Fitting a helical minibinder to a HEPN domain protein

How does a small protein hold on to a surface that is mostly charged? The site here, on a HEPN domain-containing protein from an Acidimicrobiaceae bacterium, is a helical face of arginines, aspartates, histidines and serines, with one phenylalanine among them. Water suits most of these groups well, so a binder has to repay whatever solvation it takes away. All structures and outcomes below are computed, and none has been confirmed by experiment.

The target sequence: MEVEEGMNENTGDAGAPGGTGAPESPSNGAEAAFVDARVMHAMALERLDAADIRDAAEKAWCATKRATDGLIIARTGQEPKKSPDTTRLLRQLSFEDPHVRPLSHLYSTARDHLHGDCFYSGLCEPVEETLRLIRETGDYIAEAERLATRRAG

The starting binder, 63 residues long: MTFEEFMKEFEEKLEEIAKDPKNEKEFLEAVNEFEDAWVFTSAENRRFDELVDEFIERIIAAQ

This is the structural model for those sequences.
Amino acid sequence: MEVEEGMNENTGDAGAPGGTGAPESPSNGAEAAFVDARVMHAMALERLDAADIRDAAEKAWCATKRATDGLIIARTGQEPKKSPDTTRLLRQLSFEDPHVRPLSHLYSTARDHLHGDCFYSGLCEPVEETLRLIRETGDYIAEAERLATRRAG
Amino acid sequence: MTFEEFMKEFEEKLEEIAKDPKNEKEFLEAVNEFEDAWVFTSAENRRFDELVDEFIERIIAAQ
């Protein structure tokens, strides 16, 4: 079987950080997740300045994952425990709210391109696209935060 | 089973569910079942997610 050295993408949570601790309430958990996301994105930009694109890509993916967790916690009260949980809850939310759908697509792109192809497999081409995704992760976080307050339960 | 055969079965299942667009739970359950049944490459995930998104749009539009 000629399969690329791509990871099993269904276990894409392998490189994503968990939260820094157990949240005590949904609003605390969502806030903690967004703080983590912003820290991870800052780390991604530092790694990019250091010319470590593979680690920068992984940090940007982690930032995307944590911002998505924040959105899910804020909107549903559920804290995703694993990457498949995040994917499924985000898909459900994007089905119920069309404003979330663009984030669902961007989340999948980050998982597949930044985490799978670039970080895990060293396949970071086209480099211009990888750099754009890493730098635009801040926009993802901001939009996830905006949508988290739109229908706060 | 090849990825193309897997996707054909998946699409056929979603087409059947989309005939009754008010059954969102059945749709999401089918997506989860098929997603669990395959170990995806990045390219395969992209195609899988694109098909899911297409059907979500169709189901919402039909409601």
């Amino acid at each position: 079987m000629e399969v690329e050295e791509g990871m099993n993408e269904n276990t894409g949570d392998a490189g994503a950080p968990g939260g820094t601790g157990a949240p005590e309430s949904p609003s605390n958990g969502a806030e903690a997740a967004f703080v983590d996301a912003r820290v991870m994105h800052a780390m991604a930009l530092e790694r990019l300045d250091a010319a470590d694109i593979r680690d920068a890509a992984e940090k940007a993916w982690c930032a995307t994952k944590r911002a998505t967790d924040g959105l899910i916690i804020a909107r549903t009260g559920q804290e995703p425990k694993k990457s498949p949980d995040t994917t499924r809850l985000l898909r459900q939310l994007s089905f119920e709210d069309p404003h979330v759908r663009p984030l669902s697509h961007l989340y999948s792109t980050a998982r597949d391109h930044l985490h799978g192809d670039c970080f895990y497999s060293g396949l970071c081409e086209p480099v211009e696209e990888t750099l754009r995704l890493i730098r635009e992760t801040g926009d993802y976080i901001a939009e996830a935060e905006r949508l988290a307050t739109r229908r706060a339960g | 089973m090849t990825f193309e055969e897997f996707m054909k079965e998946f699409e056929e299942k979603l087409e059947e569910i989309a005939k009754d667009p008010k059954n969102e739970k059945e749709f999401l359950e089918a997506v989860n079942e098929f997603e669990d049944a395959w170990v995806f490459t990045s390219a395969e995930n992209r195609r899988f997610d694109e098909l899911v998104d297409e059907f979500i749009e169709r189901i919402i539009a039909a409601q």

The binder meets the target with its second and third helices. Each round applies one or more edits to the running best and is compared with it.

Round 1 tries Phe27Leu on the second helix, where the phenylalanine lies against the target's Phe95. Predicted affinity is essentially unchanged, and the start remains the running best. Leucine reaches Phe95 too, so this contact apparently does not require a ring.

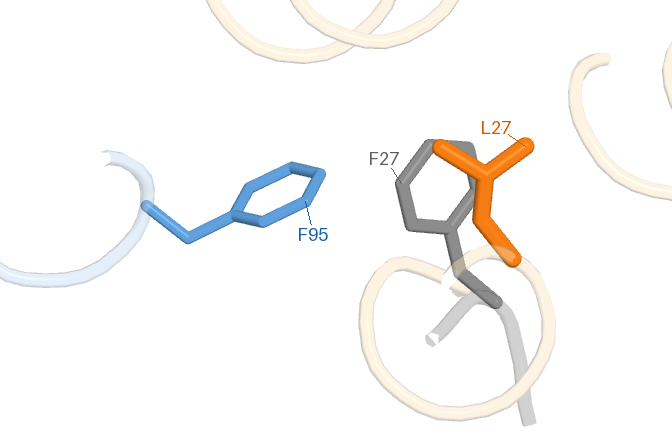
Phe27Leu beside the target's Phe95, with the old side chain in gray, the new one in orange and target residues in blue. The close-ups each come from a single predicted structure, whose polar contacts are dashed; the discussion ignores those that don't recur across predictions.

Round 2 combines Phe27Leu with Leu28Val and Ile60Leu. The binder's Phe27 and Ile60 both touch the target's Phe95, while Leu28 rests on the target's Arg91 and Gln92. The set is computed to be unfavorable and is dropped. No reliable bound arrangement emerges. Since Phe27Leu alone is neutral, suspicion falls on the other two edits or on the combination.

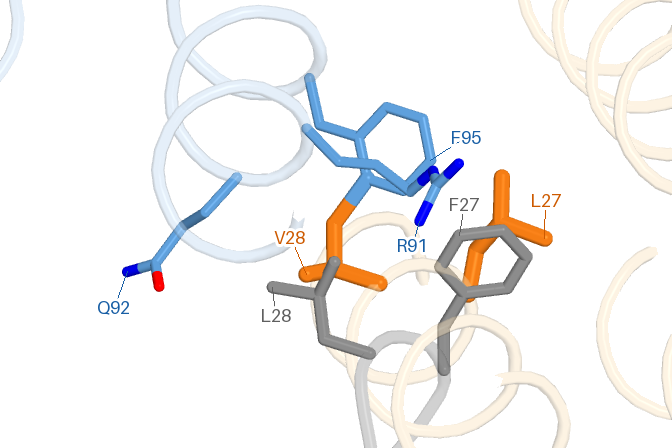
Leu28Val and Phe27Leu near the target's Arg91, Gln92 and Phe95.

Round 3 makes the single edit Leu28Phe, again replacing the leucine that leans on Arg91 and Gln92. This is expected to enhance affinity, and it becomes the running best. The ring keeps both partners and extends to Phe95, which the binder's Phe27 no longer contacts. The binder's Glu35 also gains a salt bridge to the target's Arg88. A broad, flat side chain probably covers the arginine's hydrocarbon stem and the nearby ring better than leucine can.

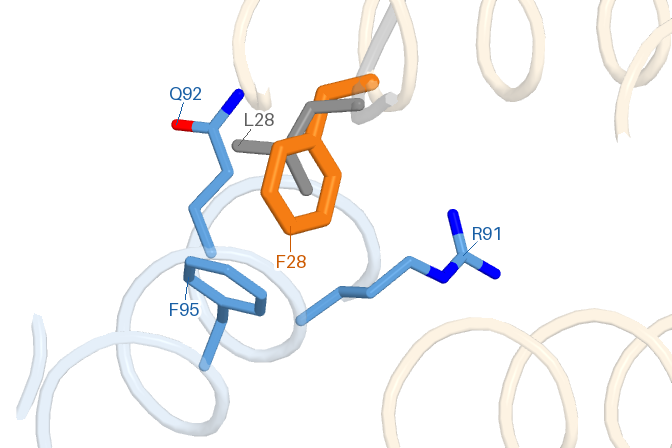
Leu28Phe with the target's Arg91, Gln92 and Phe95.

In round 4, Asp36Tyr replaces an aspartate that forms a salt bridge with the target's Arg88. The edit is expected to reduce affinity sharply and is discarded. Tyrosine only grazes the target's Pro84, and the bridge from the binder's Glu35 to Arg88 disappears too. The likely cost is leaving that arginine without its acidic partners.

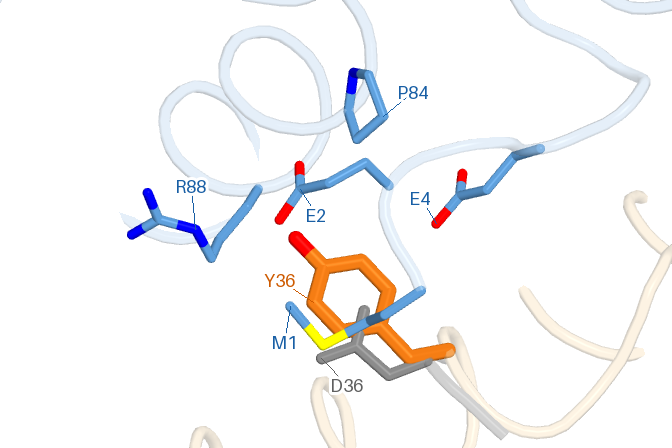
Asp36Tyr with the target's Pro84 and Arg88, along with its Met1, Glu2 and Glu4.

Round 5 turns to the third helix with Ile59Leu, where the isoleucine touches the target's Phe95. The change is computed to be favorable and joins Phe28 in the running best. Leucine touches the same ring, so the contacts do not explain the gain, though leucine's greater preference for helices may contribute.

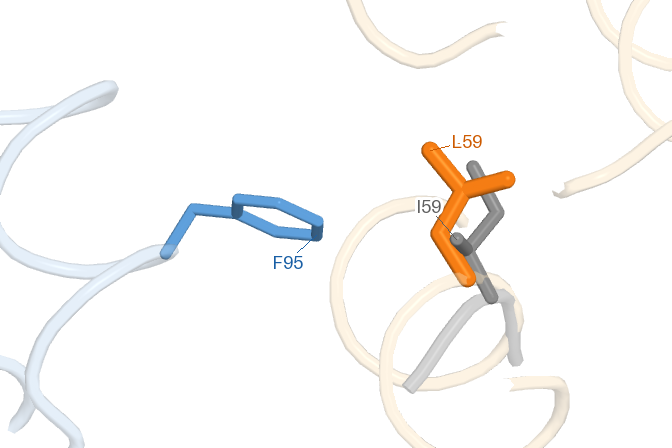
Ile59Leu next to the target's Phe95.

Round 6 tests Glu57Gln on a glutamate that, in the running best, pairs with the target's Arg101. The model finds this unfavorable, so glutamate stays. Glutamine still lies against the arginine but cannot form a salt bridge. Because the two side chains are so alike in shape, the missing charge is the likely cause.

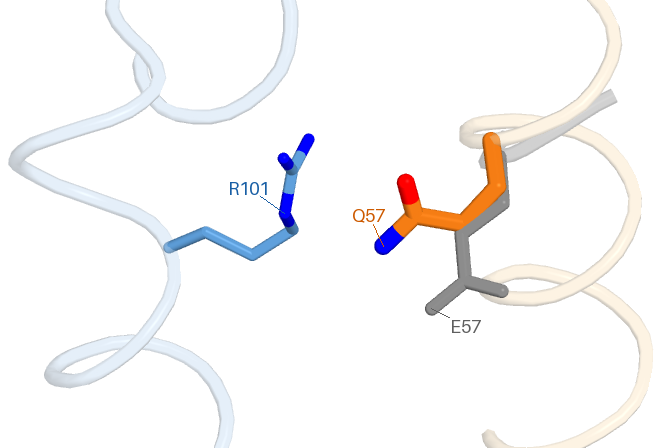
Glu57Gln beside the target's Arg101.

Round 7 brings Phe48Leu, at a position that only brushes the target's Arg91. Affinity is expected to fall, and the edit is set aside. Leucine makes the same faint contact, but the binder's Ser42 loses its hydrogen bond to the target's Asp117. Perhaps the phenylalanine supports the binder's own packing and so helps position that serine.

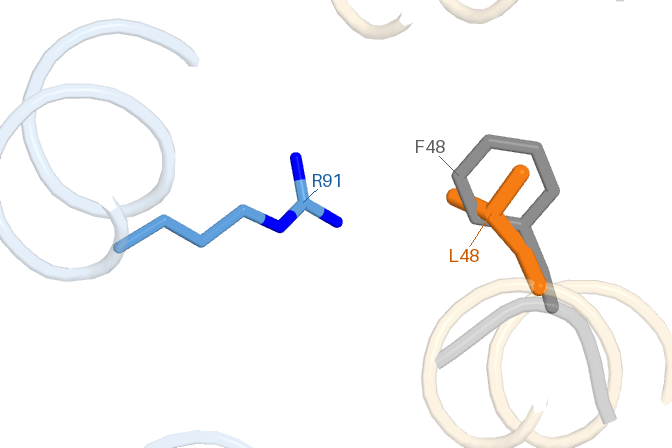
Phe48Leu near the target's Arg91.

Round 8 is Ile56Phe, replacing another isoleucine that sits on the target's Phe95. The computed effect is unfavorable, and isoleucine is retained. The new ring touches the target's Ser94, Phe95 and Arg101, but the binder's Asp49 loses its hydrogen bond to the target's Ser108, and the binder's Asp53 parts from His105. A rigid ring here may lever the third helix away from those partners.

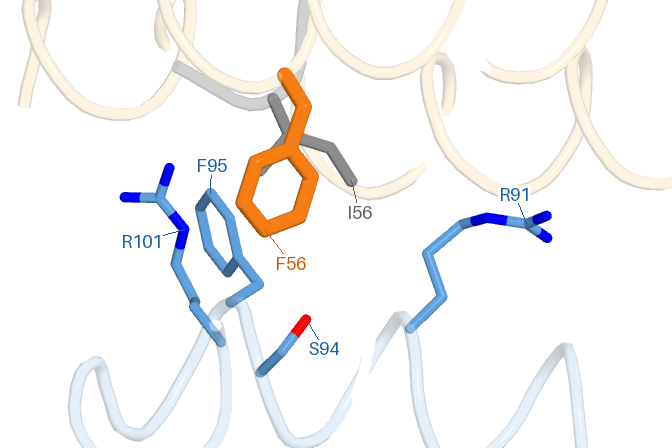
Ile56Phe among the target's Arg91, Ser94, Phe95 and Arg101.

Round 9 introduces Val31Trp where a valine on the second helix rests against the target's Arg91. A large reduction in affinity is expected, and the running best stands. Tryptophan still meets Arg91, but the whole binder shifts. Its Glu35 lets go of Arg88, its Ser42 of Asp117 and its Arg46 of Asp112. The space seems too tight for so large a side chain.

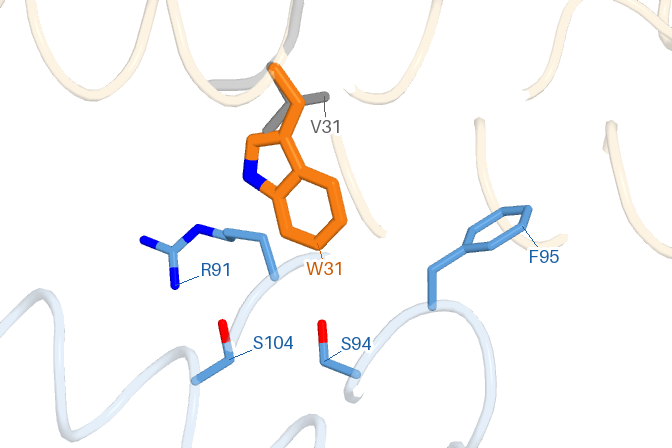
Val31Trp, with the old binder laid onto the new pose, near the target's Arg91, Ser94, Phe95 and Ser104.

Round 10 makes Glu29Asp, Asp53Phe and Ile56Met together. Glu29 has no consistent target contact, Asp53 lies against the target's His105 and hydrogen bonds to it, and Ile56 touches Phe95. The trio is expected to enhance affinity greatly, and all three edits enter the running best. Phe53 spreads over the target's Ser104, His105 and Ser108, Met56 touches both Arg91 and Phe95, and Asp29 still has no steady partner. The binder's Ile60 now reaches Arg101, while Glu57 loses its bridge there. Plausibly the ring covers a shallow patch and flexible methionine fits where phenylalanine was awkward, but no single edit can take the credit.

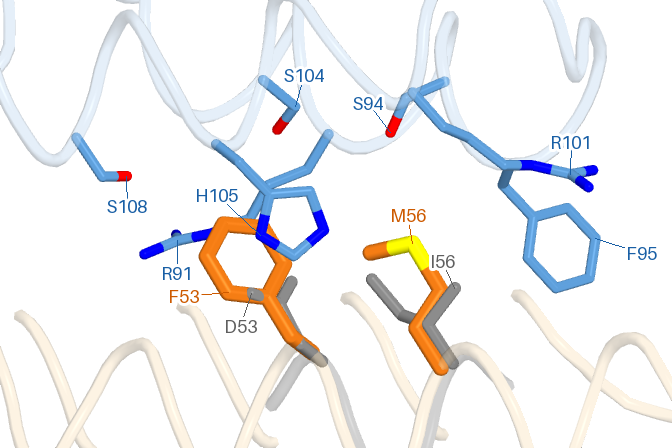
Asp53Phe and Ile56Met against the target's Arg91, Phe95, Ser104, His105 and Ser108, with Ser94 and Arg101 also drawn.

Round 11 groups Val31Leu, Asn32Ser and Arg46Asp. Val31 rests on the target's Arg91, Asn32 hydrogen bonds to Arg88, and Arg46 lies against Asp112 while forming a salt bridge with Asp117. Together the edits are computed to be strongly unfavorable, and none is kept. Leu31 and Ser32 hardly reach their arginines, and Asp46 puts a negative charge beside the target's Asp112. Repulsion is a reasonable suspect, though the weakened contacts at the other two positions may matter as much.

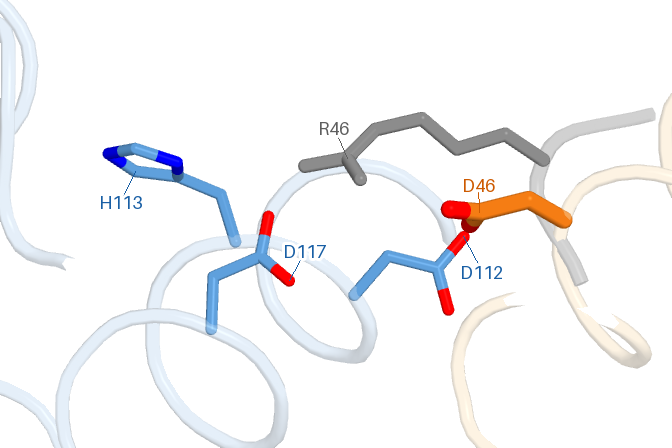
Arg46Asp facing the target's Asp112, His113 and Asp117.

Round 12 tries Val31Gln, Arg46His and Asp49Trp. Val31 and Arg46 have the partners just described, and Asp49 bridges the target's Arg91 and Arg111 and hydrogen bonds to Ser108, despite lying close to Asp112. Predicted affinity drops steeply, so the variant is abandoned. The model cannot place this binder with confidence. Removing charge pairs while adding a bulky ring could account for that, but the effects cannot be separated.

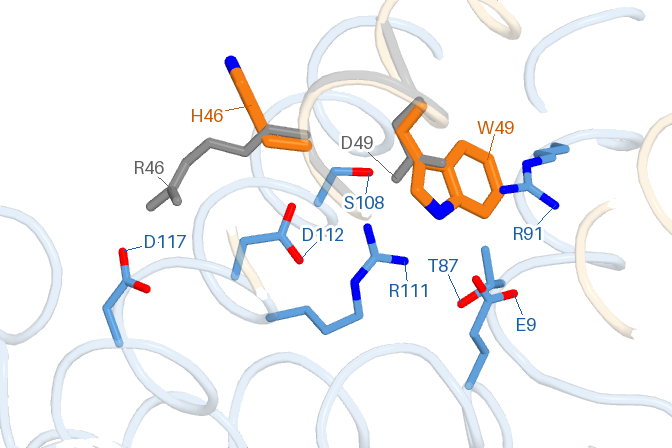
Arg46His and Asp49Trp, laid onto the earlier design's pose, near the target's Arg91, Ser108, Arg111, Asp112 and Asp117.

Round 13 consists of Ser42Asp, Asn45Glu and Phe53Tyr. Ser42 touches the target's Asp112 and hydrogen bonds to Asp117, Asn45 skims Arg111 and Asp112, and Phe53 covers Ser104, His105 and Ser108. The result is computed to be highly unfavorable and is not carried forward. Neither new acid holds a steady contact, and Tyr53 lies on Arg91 and Ser104 instead of the original patch. The target's aspartates may repel the added acids, or the tyrosine's hydroxyl may displace its ring.

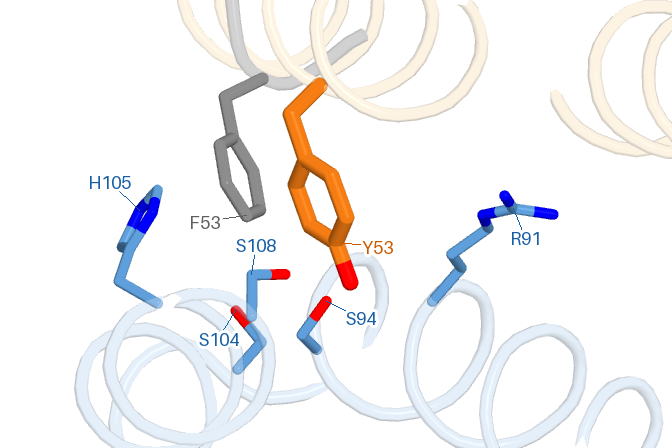
Phe53Tyr with the target's Arg91, Ser94, Ser104, His105 and Ser108.

Round 14 applies Asn45Pro alone, at the asparagine that lightly touches Arg111 and Asp112. This is expected to reduce affinity, and asparagine remains. Proline keeps those faint contacts, yet the binder's Ser42 loses its bond to Asp117. Lacking a backbone NH, proline probably distorts this early part of the third helix.

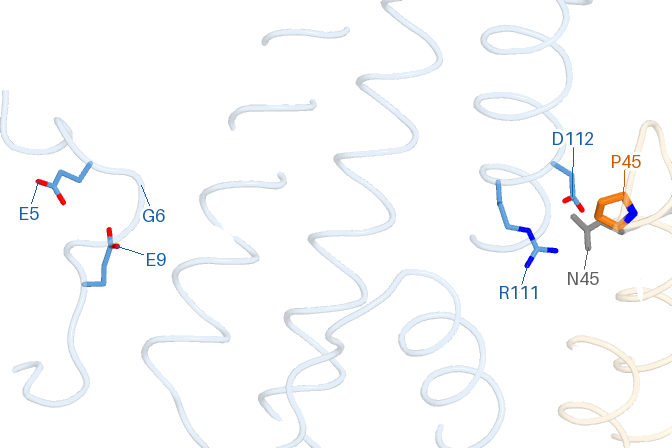
Asn45Pro near the target's Arg111 and Asp112, with its Glu5, Gly6 and Glu9.

Round 15 makes Phe28Ser, replacing the ring that spans the target's Arg91, Gln92 and Phe95. The expected loss of affinity is large, and Phe28 stays. Serine makes no lasting contact. The binder's Phe27 returns to Phe95, and its Ser42 and Asn45 gain hydrogen bonds to Asp112, but these apparently cannot replace the lost nonpolar packing.

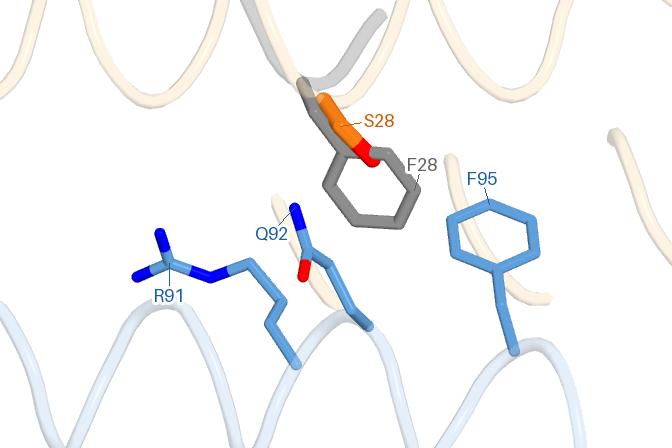
Phe28Ser with the target's Arg91, Gln92 and Phe95.

Round 16 tests Val31Ile at the valine resting on Arg91. The computed effect is about neutral, leaving the running best as it is. Isoleucine keeps the contact, suggesting room for a little more bulk. Elsewhere, the binder's Glu24 comes near the target's like-charged Glu96.

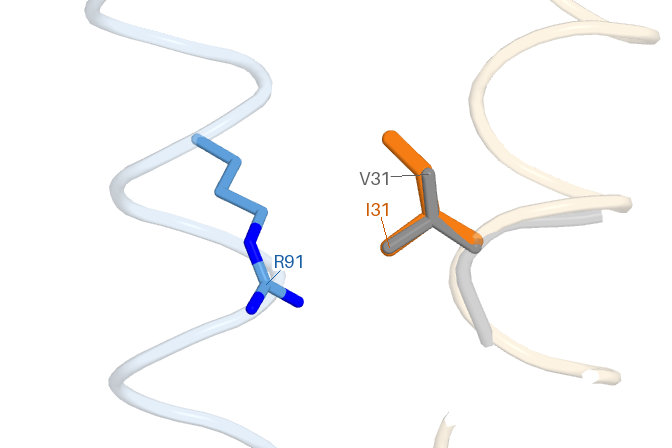
Val31Ile against the target's Arg91.

Round 17 combines Val31Leu, Glu35Leu and Asn45Met. Val31 touches the target's Arg91, Glu35 forms salt bridges with both Arg88 and Arg91, and Asn45 sits at the fringe of Arg111 and Asp112. The combination is expected to reduce affinity severely and is rejected. No dependable pose is found. Losing the acid between the arginines is a plausible cause, although Val31Leu also appears in the unfavorable round 11 and is never tested alone.

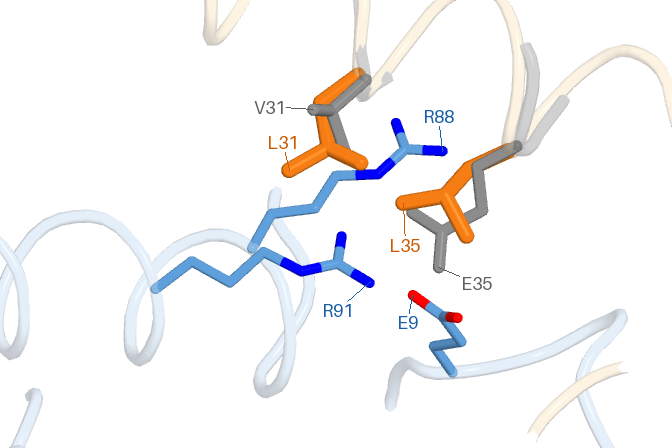
Glu35Leu and Val31Leu, laid onto the earlier design's pose, near the target's Arg88, Arg91 and Glu9.

The overall best is the design from round 10, carrying Leu28Phe, Glu29Asp, Asp53Phe, Ile56Met and Ile59Leu. Its interface is modelled with confidence, and its predicted affinity is far better than that of the start.

Its sequence: MTFEEFMKEFEEKLEEIAKDPKNEKEFFDAVNEFEDAWVFTSAENRRFDELVFEFMERLIAAQ

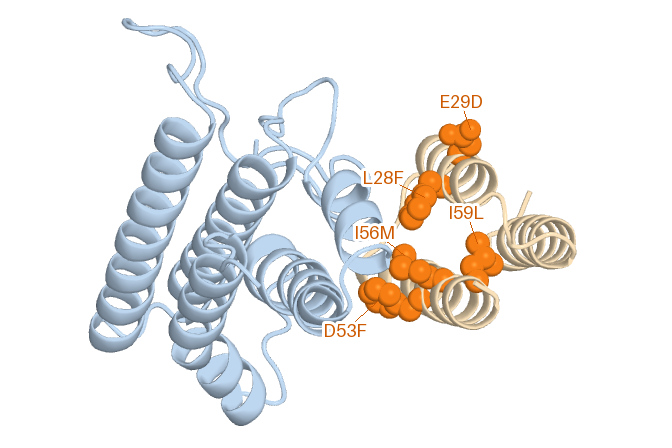
The final complex, with the target in pale blue, the binder in pale orange and side chains that differ from the start as orange spheres.

The predictions favor a binder that surrounds the target's Phe95 and the stem of Arg91 with nonpolar side chains: an aromatic ring at binder position 28, a compact valine or isoleucine at 31, and aliphatic residues at 56 and 60, with leucine preferred at 59. Phe53 over the target's His105 and Met56 beside it are favored as part of a jointly tested set. The target's Arg88, Arg91 and Arg111 are met by acids at binder positions 35, 36 and 49, while its Asp112 and Asp117 are met by the binder's Ser42 and Arg46. Of those charged positions, only 36 is tested alone.

The predictions argue against a small polar residue at 28, tryptophan at 31, phenylalanine at 56, proline at 45 and leucine in place of Phe48. They also discourage giving up salt bridges to the target's arginines for neutral side chains and, less certainly, adding acids opposite its aspartates.